The target was a SnoaL-like domain-containing protein with this sequence: MTQDRKNDVITYLTALERGQPDVARALCAATATVWHNDGKGDKTLDEYFAGLNVQIATYDSIRYDITRQLSQASGVLQQHVVRVVTKNGERGGVYAAVYFGFDDVGLIDRIEAYANYIPDGQNG

The starting binder was this nanobody, numbered sequentially along its chain: QVQLVESGGGLVQPGGSLRLSCAASGFTVSKYEMYWVRQAPGKGPEWLSHMSSGSSKTKYTDSVKGRFTISRDNAKNTLYLQMNSLKPDDTAVYYCVAFKTFQIGFDYWGQGTQVTVSS

The predicted pose of the binder on its target:
Amino acid sequence: MTQDRKNDVITYLTALERGQPDVARALCAATATVWHNDGKGDKTLDEYFAGLNVQIATYDSIRYDITRQLSQASGVLQQHVVRVVTKNGERGGVYAAVYFGFDDVGLIDRIEAYANYIPDGQNG
Amino acid sequence: QVQLVESGGGLVQPGGSLRLSCAASGFTVSKYEMYWVRQAPGKGPEWLSHMSSGSSKTKYTDSVKGRFTISRDNAKNTLYLQMNSLKPDDTAVYYCVAFKTFQIGFDYWGQGTQVTVSS
Repeated sequence: MTQDRKNDVITYLTALERGQPDVARALCAATATVWHNDGKGDKTLDEYFAGLNVQIATYDSIRYDITRQLSQASGVLQQHVVRVVTKNGERGGVYAAVYFGFDDVGLIDRIEAYANYIPDGQNG
Repeated sequence: QVQLVESGGGLVQPGGSLRLSCAASGFTVSKYEMYWVRQAPGKGPEWLSHMSSGSSKTKYTDSVKGRFTISRDNAKNTLYLQMNSLKPDDTAVYYCVAFKTFQIGFDYWGQGTQVTVSS
């Protein structure tokens, strides 16, 4: 167990901030799975990055404001706000708590994301 | 539940036209960022056209600009892609993709519709 895992998460997110999803993907094990709190279950790494690449095309900038990192065993739990600016100039923030699991060689093998998710059709 | 169902694909000769439809249920298409994306054999997904949420603003990748037109029918909750002047290089599975502007990681994909352009 090393503090390198916290830095590994920062390295992953920095690649996304720089618009380098291939660099971020290279930090993941090929068999990694990704889960979000949307009821759809696990995604393969290929499925996750296909969707992420489409979403990145919508944004002019992405920045992760990390508020807390807690590490234990082979994982890191991180709280952050994802700050985005769209290509139309709209600004938004996405509050999230994300667990990053790691394999024995230090590659990310699991991402579990809890974020603000408001299904369409719920009037509040 | 959210669903996206693409239709309108098929076999067409070079120079021909097709109109793809993406019928959405479980959400309102005008409130979502909507993309057409294609995946040719042996290649990664390539976004082609975008319609922004809440507006009629559209964007196109260079390879389809002038040949493809994205449109939305809010009453039918349906997205369209009009494809003209089709080329063999346009052969691919075509997907519609939806997400809310600020909900990263919460994208929805249809199952795709095959377009084949050949003599």

All binding outcomes and structures described here were computed, and none was measured.

The first variant carried F102I in the binder's CDR3. The phenylalanine had lain across the target's strands, against V84, T86, E90, R91 and G92. Predicted affinity fell, so the starting nanobody remained the working design. Isoleucine reached target Y117 and made backbone hydrogen bonds to target Q55 and Y59, but it left R91 and G92, and binder T101 lost its own bond to Y59. A branched side chain probably covered the strand surface less well than a flat ring.

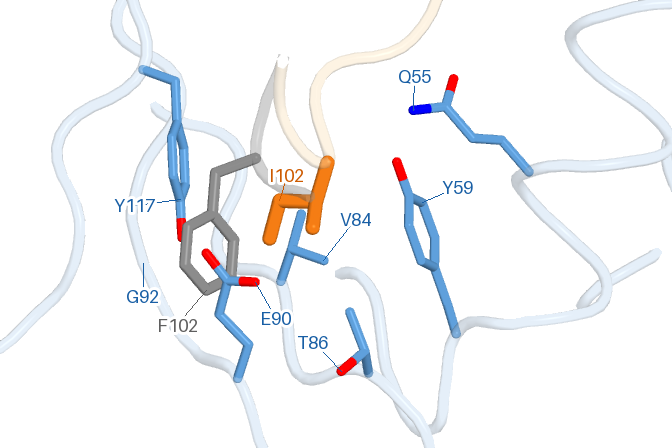
F102I near target V84, T86 and E90, with the old side chain gray, the new one orange and target residues blue. Each close-up shows one of several predicted models, with close polar atoms joined by dashes; some don't hold up in repeat predictions, and the text doesn't count them.

The next variant combined F99Y, F102H and Y108L, all in CDR3. Binder F99 had rested on Q55 and T58 of the target helix, F102 had covered the strands, and Y108 had touched target K40 and hydrogen-bonded to target Y117. Predicted affinity fell sharply, and the set was dropped. In a shifted pose, the new tyrosine bonded to the backbone of Q55, the histidine bonded to target E90 but gave up the strand packing, and the leucine only grazed K40. Lost packing was a plausible cause, though no single mutation could be blamed.

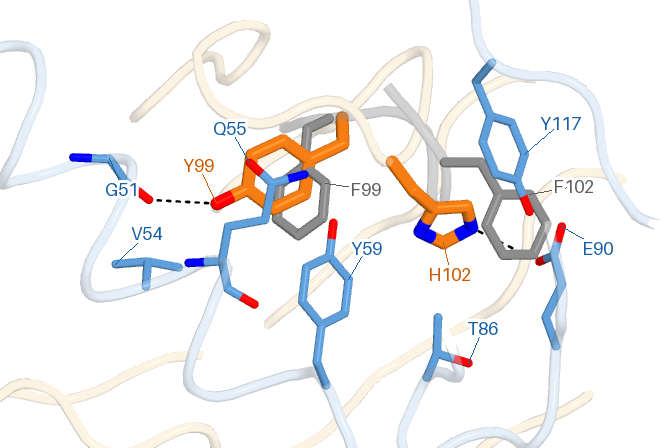
F102H and F99Y with target Q55, Y59, E90 and Y117.

Y32E in CDR1 was then tried with I104N and D107S in CDR3. Binder Y32 had touched target D120, and I104 had nestled against target Y59 and V82. Binder D107 had formed a salt bridge with target K43, a backbone hydrogen bond to K40 and a contact with G51. The result was a large fall in predicted affinity, with no reliable placement of the binder. Putting a polar amide into the hydrophobic site at position 104 may have contributed.

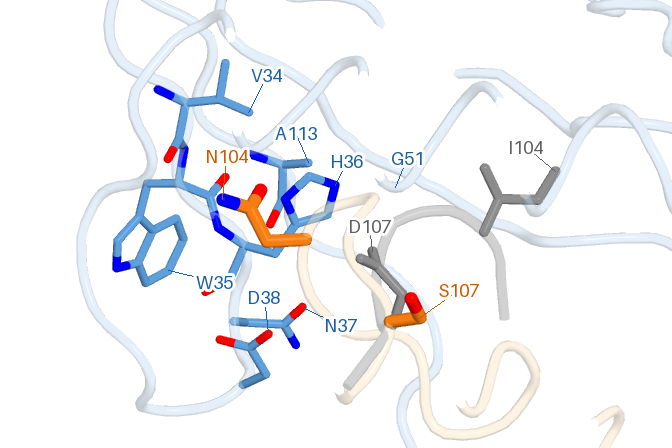
I104N and D107S laid onto the earlier design's pose, with target H36, N37, D38 and G51.

Another CDR3 variant brought together I104V, F106M and D107S. Binder I104 had sat against target Y59 and V82, F106 had spread over target H36, N37, D38, A115 and Y117, and D107 had paired with target K43. Predicted affinity rose, and this became the working design.

Valine kept the isoleucine's partners, methionine retained H36, D38 and Y117, and serine replaced the salt bridge with a backbone hydrogen bond to K43. New backbone bonds joined binder V2 to target K40 and binder G105 to target H36, while the bonds from binder G105 to K43 and binder Y108 to Y117 disappeared. Smaller side chains may have let the loop settle more comfortably, but their separate contributions were not resolved.

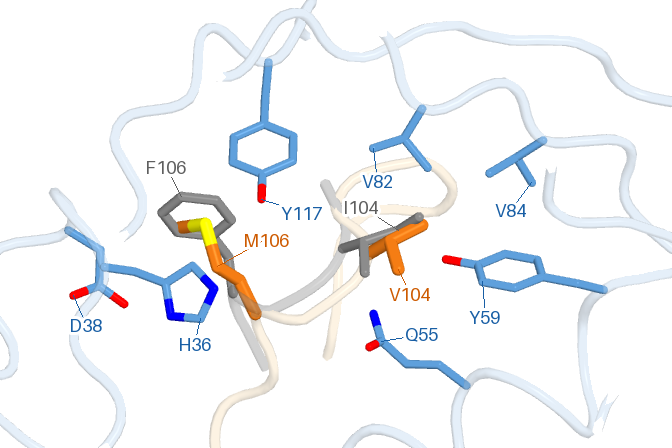
F106M and I104V with target H36, D38, Y59, V82 and Y117.

On that background, F102Y added a hydroxyl to the binder ring lying against target V84, E90, R91 and G92. Predicted affinity fell, and phenylalanine stayed. Tyrosine preserved most of the packing and hydrogen-bonded to the backbone of R91, but lost contact with E90. The new bond perhaps failed to repay the cost of stripping water from the hydroxyl.

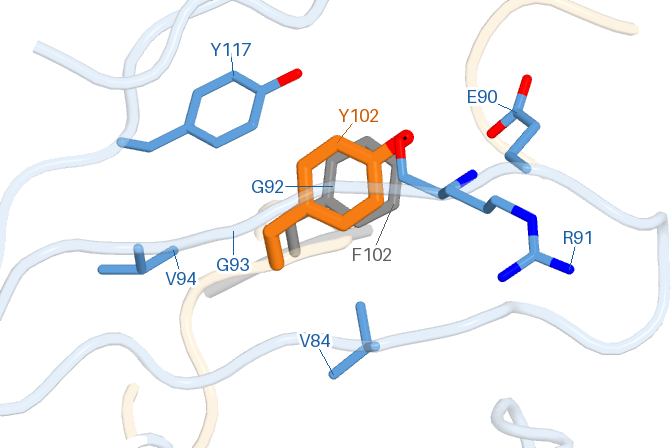
F102Y with target V84, E90, R91 and G92.

T101I, F102N and S107E came next. Binder T101 and S107 had made backbone hydrogen bonds to target Y59 and K43 respectively, while F102 had occupied the strand surface. A steep fall in predicted affinity left the working design unchanged. The binder shifted, and the isoleucine took over the phenylalanine's patch. The asparagine only brushed the target around V94 and I118, and the glutamate had little hold on target K40, G51 and Q55. With binder Q103 also losing its backbone bond to Q55, the loop seemed to have refilled the patch at the expense of its anchoring.

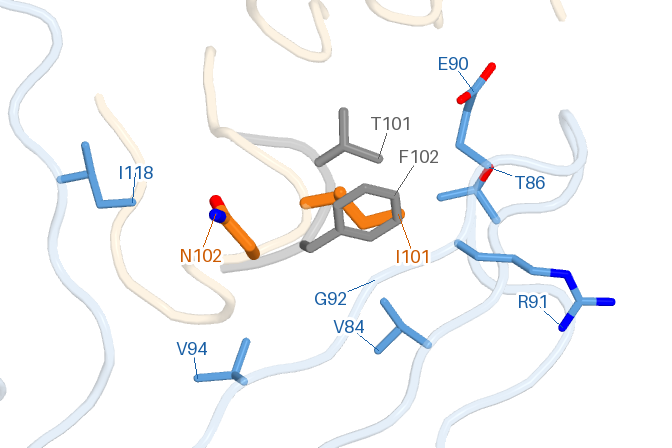
F102N and T101I with target V84, E90, R91, G92 and V94.

Y35I changed a CDR1 residue that had leaned on target V54 and hydrogen-bonded to target T58. Predicted affinity held about level, and the working design kept its tyrosine. Isoleucine maintained the V54 contact without the hydrogen bond. Elsewhere, gains such as a bond from binder S52 to target N88 accompanied the loss of backbone bonds from binder V2 and S107. Either the tyrosine's hydroxyl mattered little or these changes offset its loss.

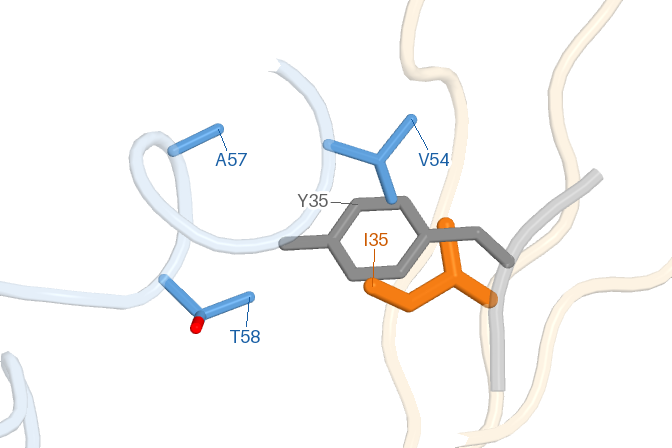
Y35I with target V54, A57 and T58.

In CDR2, K57E reversed the charge of a binder residue that had only skimmed target N88. Predicted affinity rose, and the mutation joined the working design. Glutamate remained just as marginal to N88, and the contact gained lay elsewhere, between binder Y35 and target A57. The contacts did not readily explain the rise, although a longer-range attraction to target K87 was conceivable.

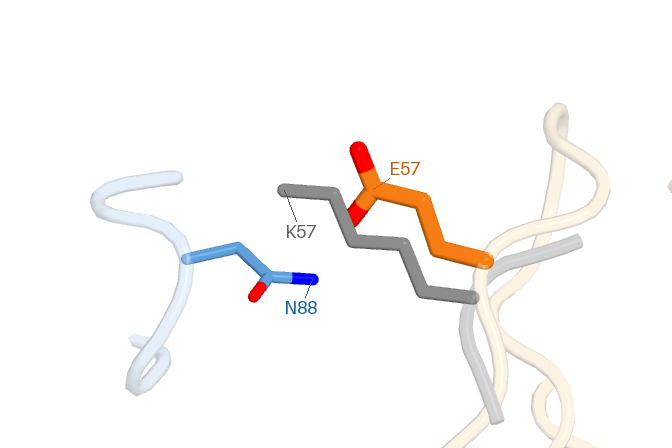
K57E beside target N88.

F102I was then tried on the updated working design, where the ring still lay against target V84, E90, R91 and G92. Predicted affinity fell a long way, and the variant was discarded. Its binding pose was too uncertain to interpret, but the outcome again suggested that hydrophobicity alone could not replace the ring's shape.

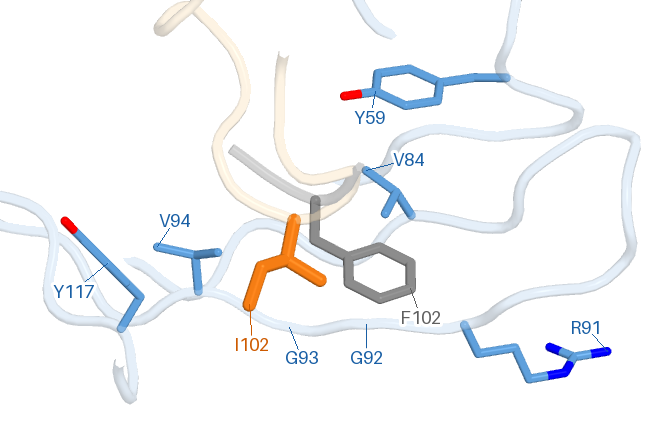
F102I with target Y59, V84, R91 and G92.

G105V introduced a side chain at a CDR3 position whose backbone had hydrogen-bonded to target Q55. This brought a large fall in predicted affinity, and no dependable pose emerged. Glycine fits tight spaces and adopts backbone angles that are unfavorable for valine, and the loop may have needed either property.

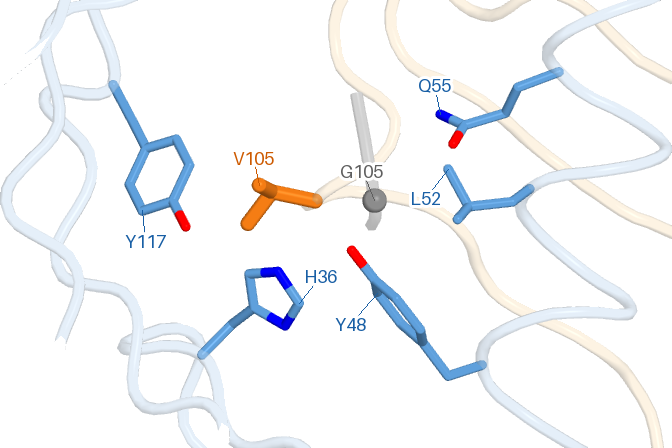
G105V laid onto the earlier design's pose, with target H36, Y48, L52 and Q55.

With S107W, a large aromatic group replaced the binder serine whose backbone had bonded to target K43. Predicted affinity fell heavily, so serine was retained. Tryptophan made broad contact with target K43, Y48, G51, L52 and Q55. However, its backbone bond to K43 was gone, as were the hydrogen bonds from binder V2 to target K40 and binder Y35 to target T58. Its bulk probably disturbed the surrounding fit more than the added packing could repay.

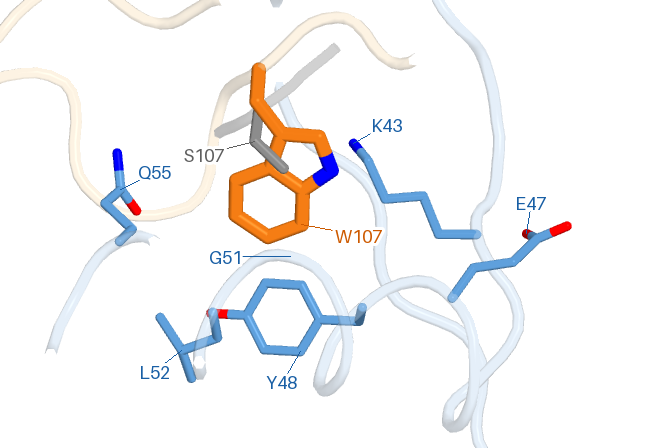
S107W with target K43, Y48, G51, L52 and Q55.

The following variant joined S52A in CDR2 to V104D and S107D in CDR3. Binder S52 had lightly touched target N88, V104 had rested against target Y59 and V82, and S107 had bonded to target K43. Predicted affinity fell far below that of the working design, and the binder could not be placed with confidence. Since the starting nanobody had accommodated aspartate at 107, a charge in the hydrophobic site at 104 was the likeliest cause, though it was not tested alone.

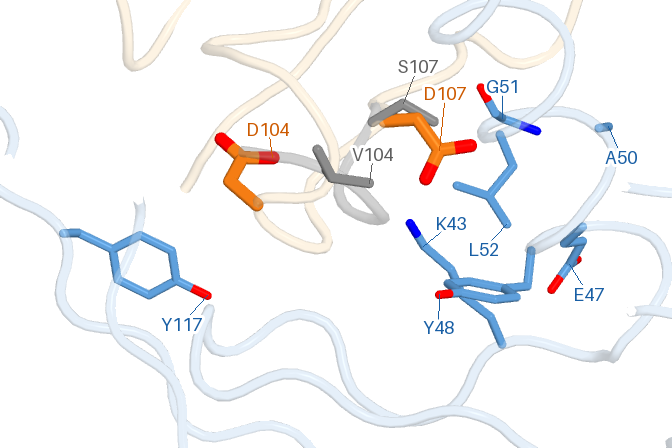
V104D and S107D laid onto the earlier design's pose, with target K43, Y48, G51 and L52.

K31H in CDR1 was combined with F99Y and Q103M in CDR3. Binder K31 had formed a salt bridge with target D120, and F99 had lain on target Q55 and T58. Binder Q103 had touched target Y117 while bonding through its backbone to Q55. There was a pronounced fall in predicted affinity, and none of the mutations was kept. Without a trustworthy pose, the cause remained open. Weakening the salt bridge could have mattered, as could F99Y, which had also been part of an earlier large fall.

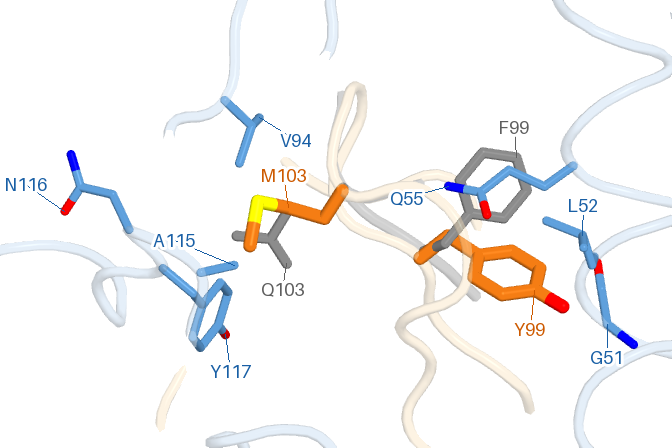
Q103M and F99Y with target G51, L52, Q55 and Y117.

Y35Q, T101S and V104R were also tried together. Binder Y35 had contacted V54, A57 and T58 on the target helix, T101 had bonded to target Y59, and V104 had sat against Y59 and target V82. Predicted affinity fell steeply, and the working design stood. No credible pose was available to inspect, but a long, charged arginine seemed a poor match for the valine's site, and glutamine may have weakened the packing on the helix.

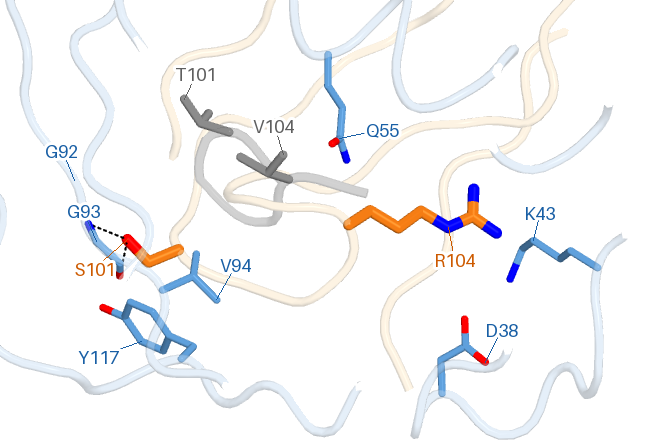
V104R and T101S with target D38, K43, Q55 and Y117.

V104I restored the starting residue where the binder's valine had touched target Y59 and V82. Although only a methylene group was added, predicted affinity fell sharply. Isoleucine kept those partners and also reached target I62 and V84. Meanwhile, binder Y35 moved from target A57 toward T58, binder W47 lost A57, and binder F99 lost T58. The larger side chain may have altered how the nanobody sat on the helix. Valine was therefore favored in this background, which suggested that I104V had contributed to the earlier rise.

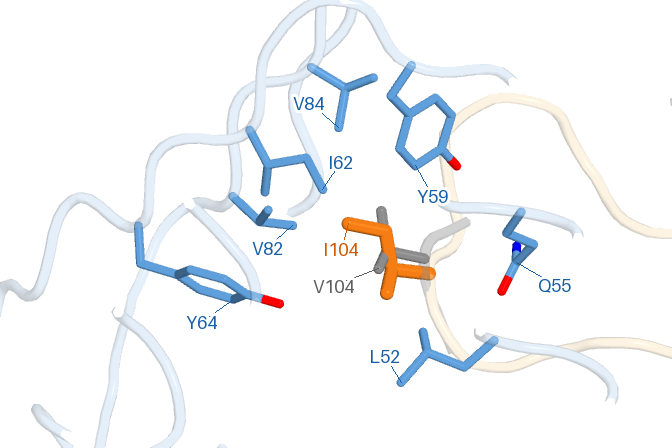
V104I with target Y59, I62, V82 and V84.

F102D put a short acidic side chain in place of the binder ring covering target V84, E90, R91 and G92. The fall in predicted affinity was large, and the pose was uncertain. Aspartate presumably sacrificed the ring's packing and may also have been repelled by E90.

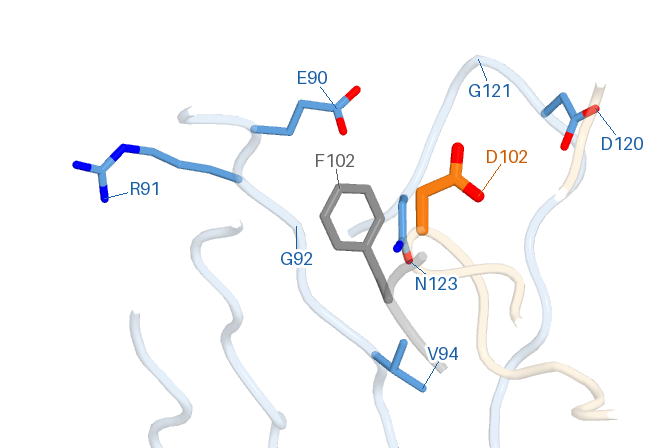
F102D laid onto the earlier design's pose, with target E90, R91, G92 and V94.

The best design overall carried K57E, I104V, F106M and D107S. It had a higher predicted affinity than the starting nanobody and a confidently modelled interface.

Its sequence was: QVQLVESGGGLVQPGGSLRLSCAASGFTVSKYEMYWVRQAPGKGPEWLSHMSSGSSETKYTDSVKGRFTISRDNAKNTLYLQMNSLKPDDTAVYYCVAFKTFQVGMSYWGQGTQVTVSS

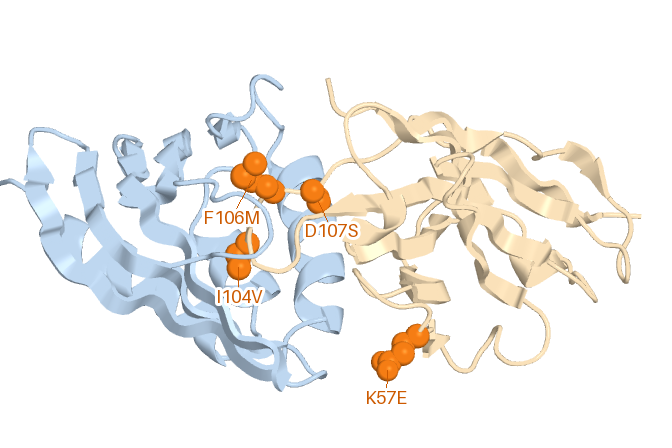
The whole final complex, with the target pale blue, the binder pale orange and the side chains that differ from the start as orange spheres.

Taken together, the predictions favored an interface carried by a closely fitting CDR3. At binder position 102 they preferred phenylalanine, lying across target V84, E90, R91 and G92, over every replacement tried. Position 104 did best with a small hydrophobic valine against target Y59 and V82, and position 105 with glycine. Methionine at 106, against target H36, D38 and Y117, and serine at 107, beside target K43, belonged to the favored combination, though neither was introduced alone. Backbone hydrogen bonds to target K43, Q55 and Y59 appeared to hold the loop in place.

Around that loop, binder Y35, V37, W47, F99 and W109 presented a largely hydrophobic face to the target helix, with isoleucine tolerated at 35. At the edge, the predictions favored glutamate over lysine at binder position 57, and the best design kept binder K31 paired with target D120. They argued against replacing the phenylalanine at 102, adding bulk at 104, 105 or 107 and, on the evidence of combined mutations only, putting polar or charged residues at 104. Extra local contacts were not favored when they came at the expense of the surrounding fit.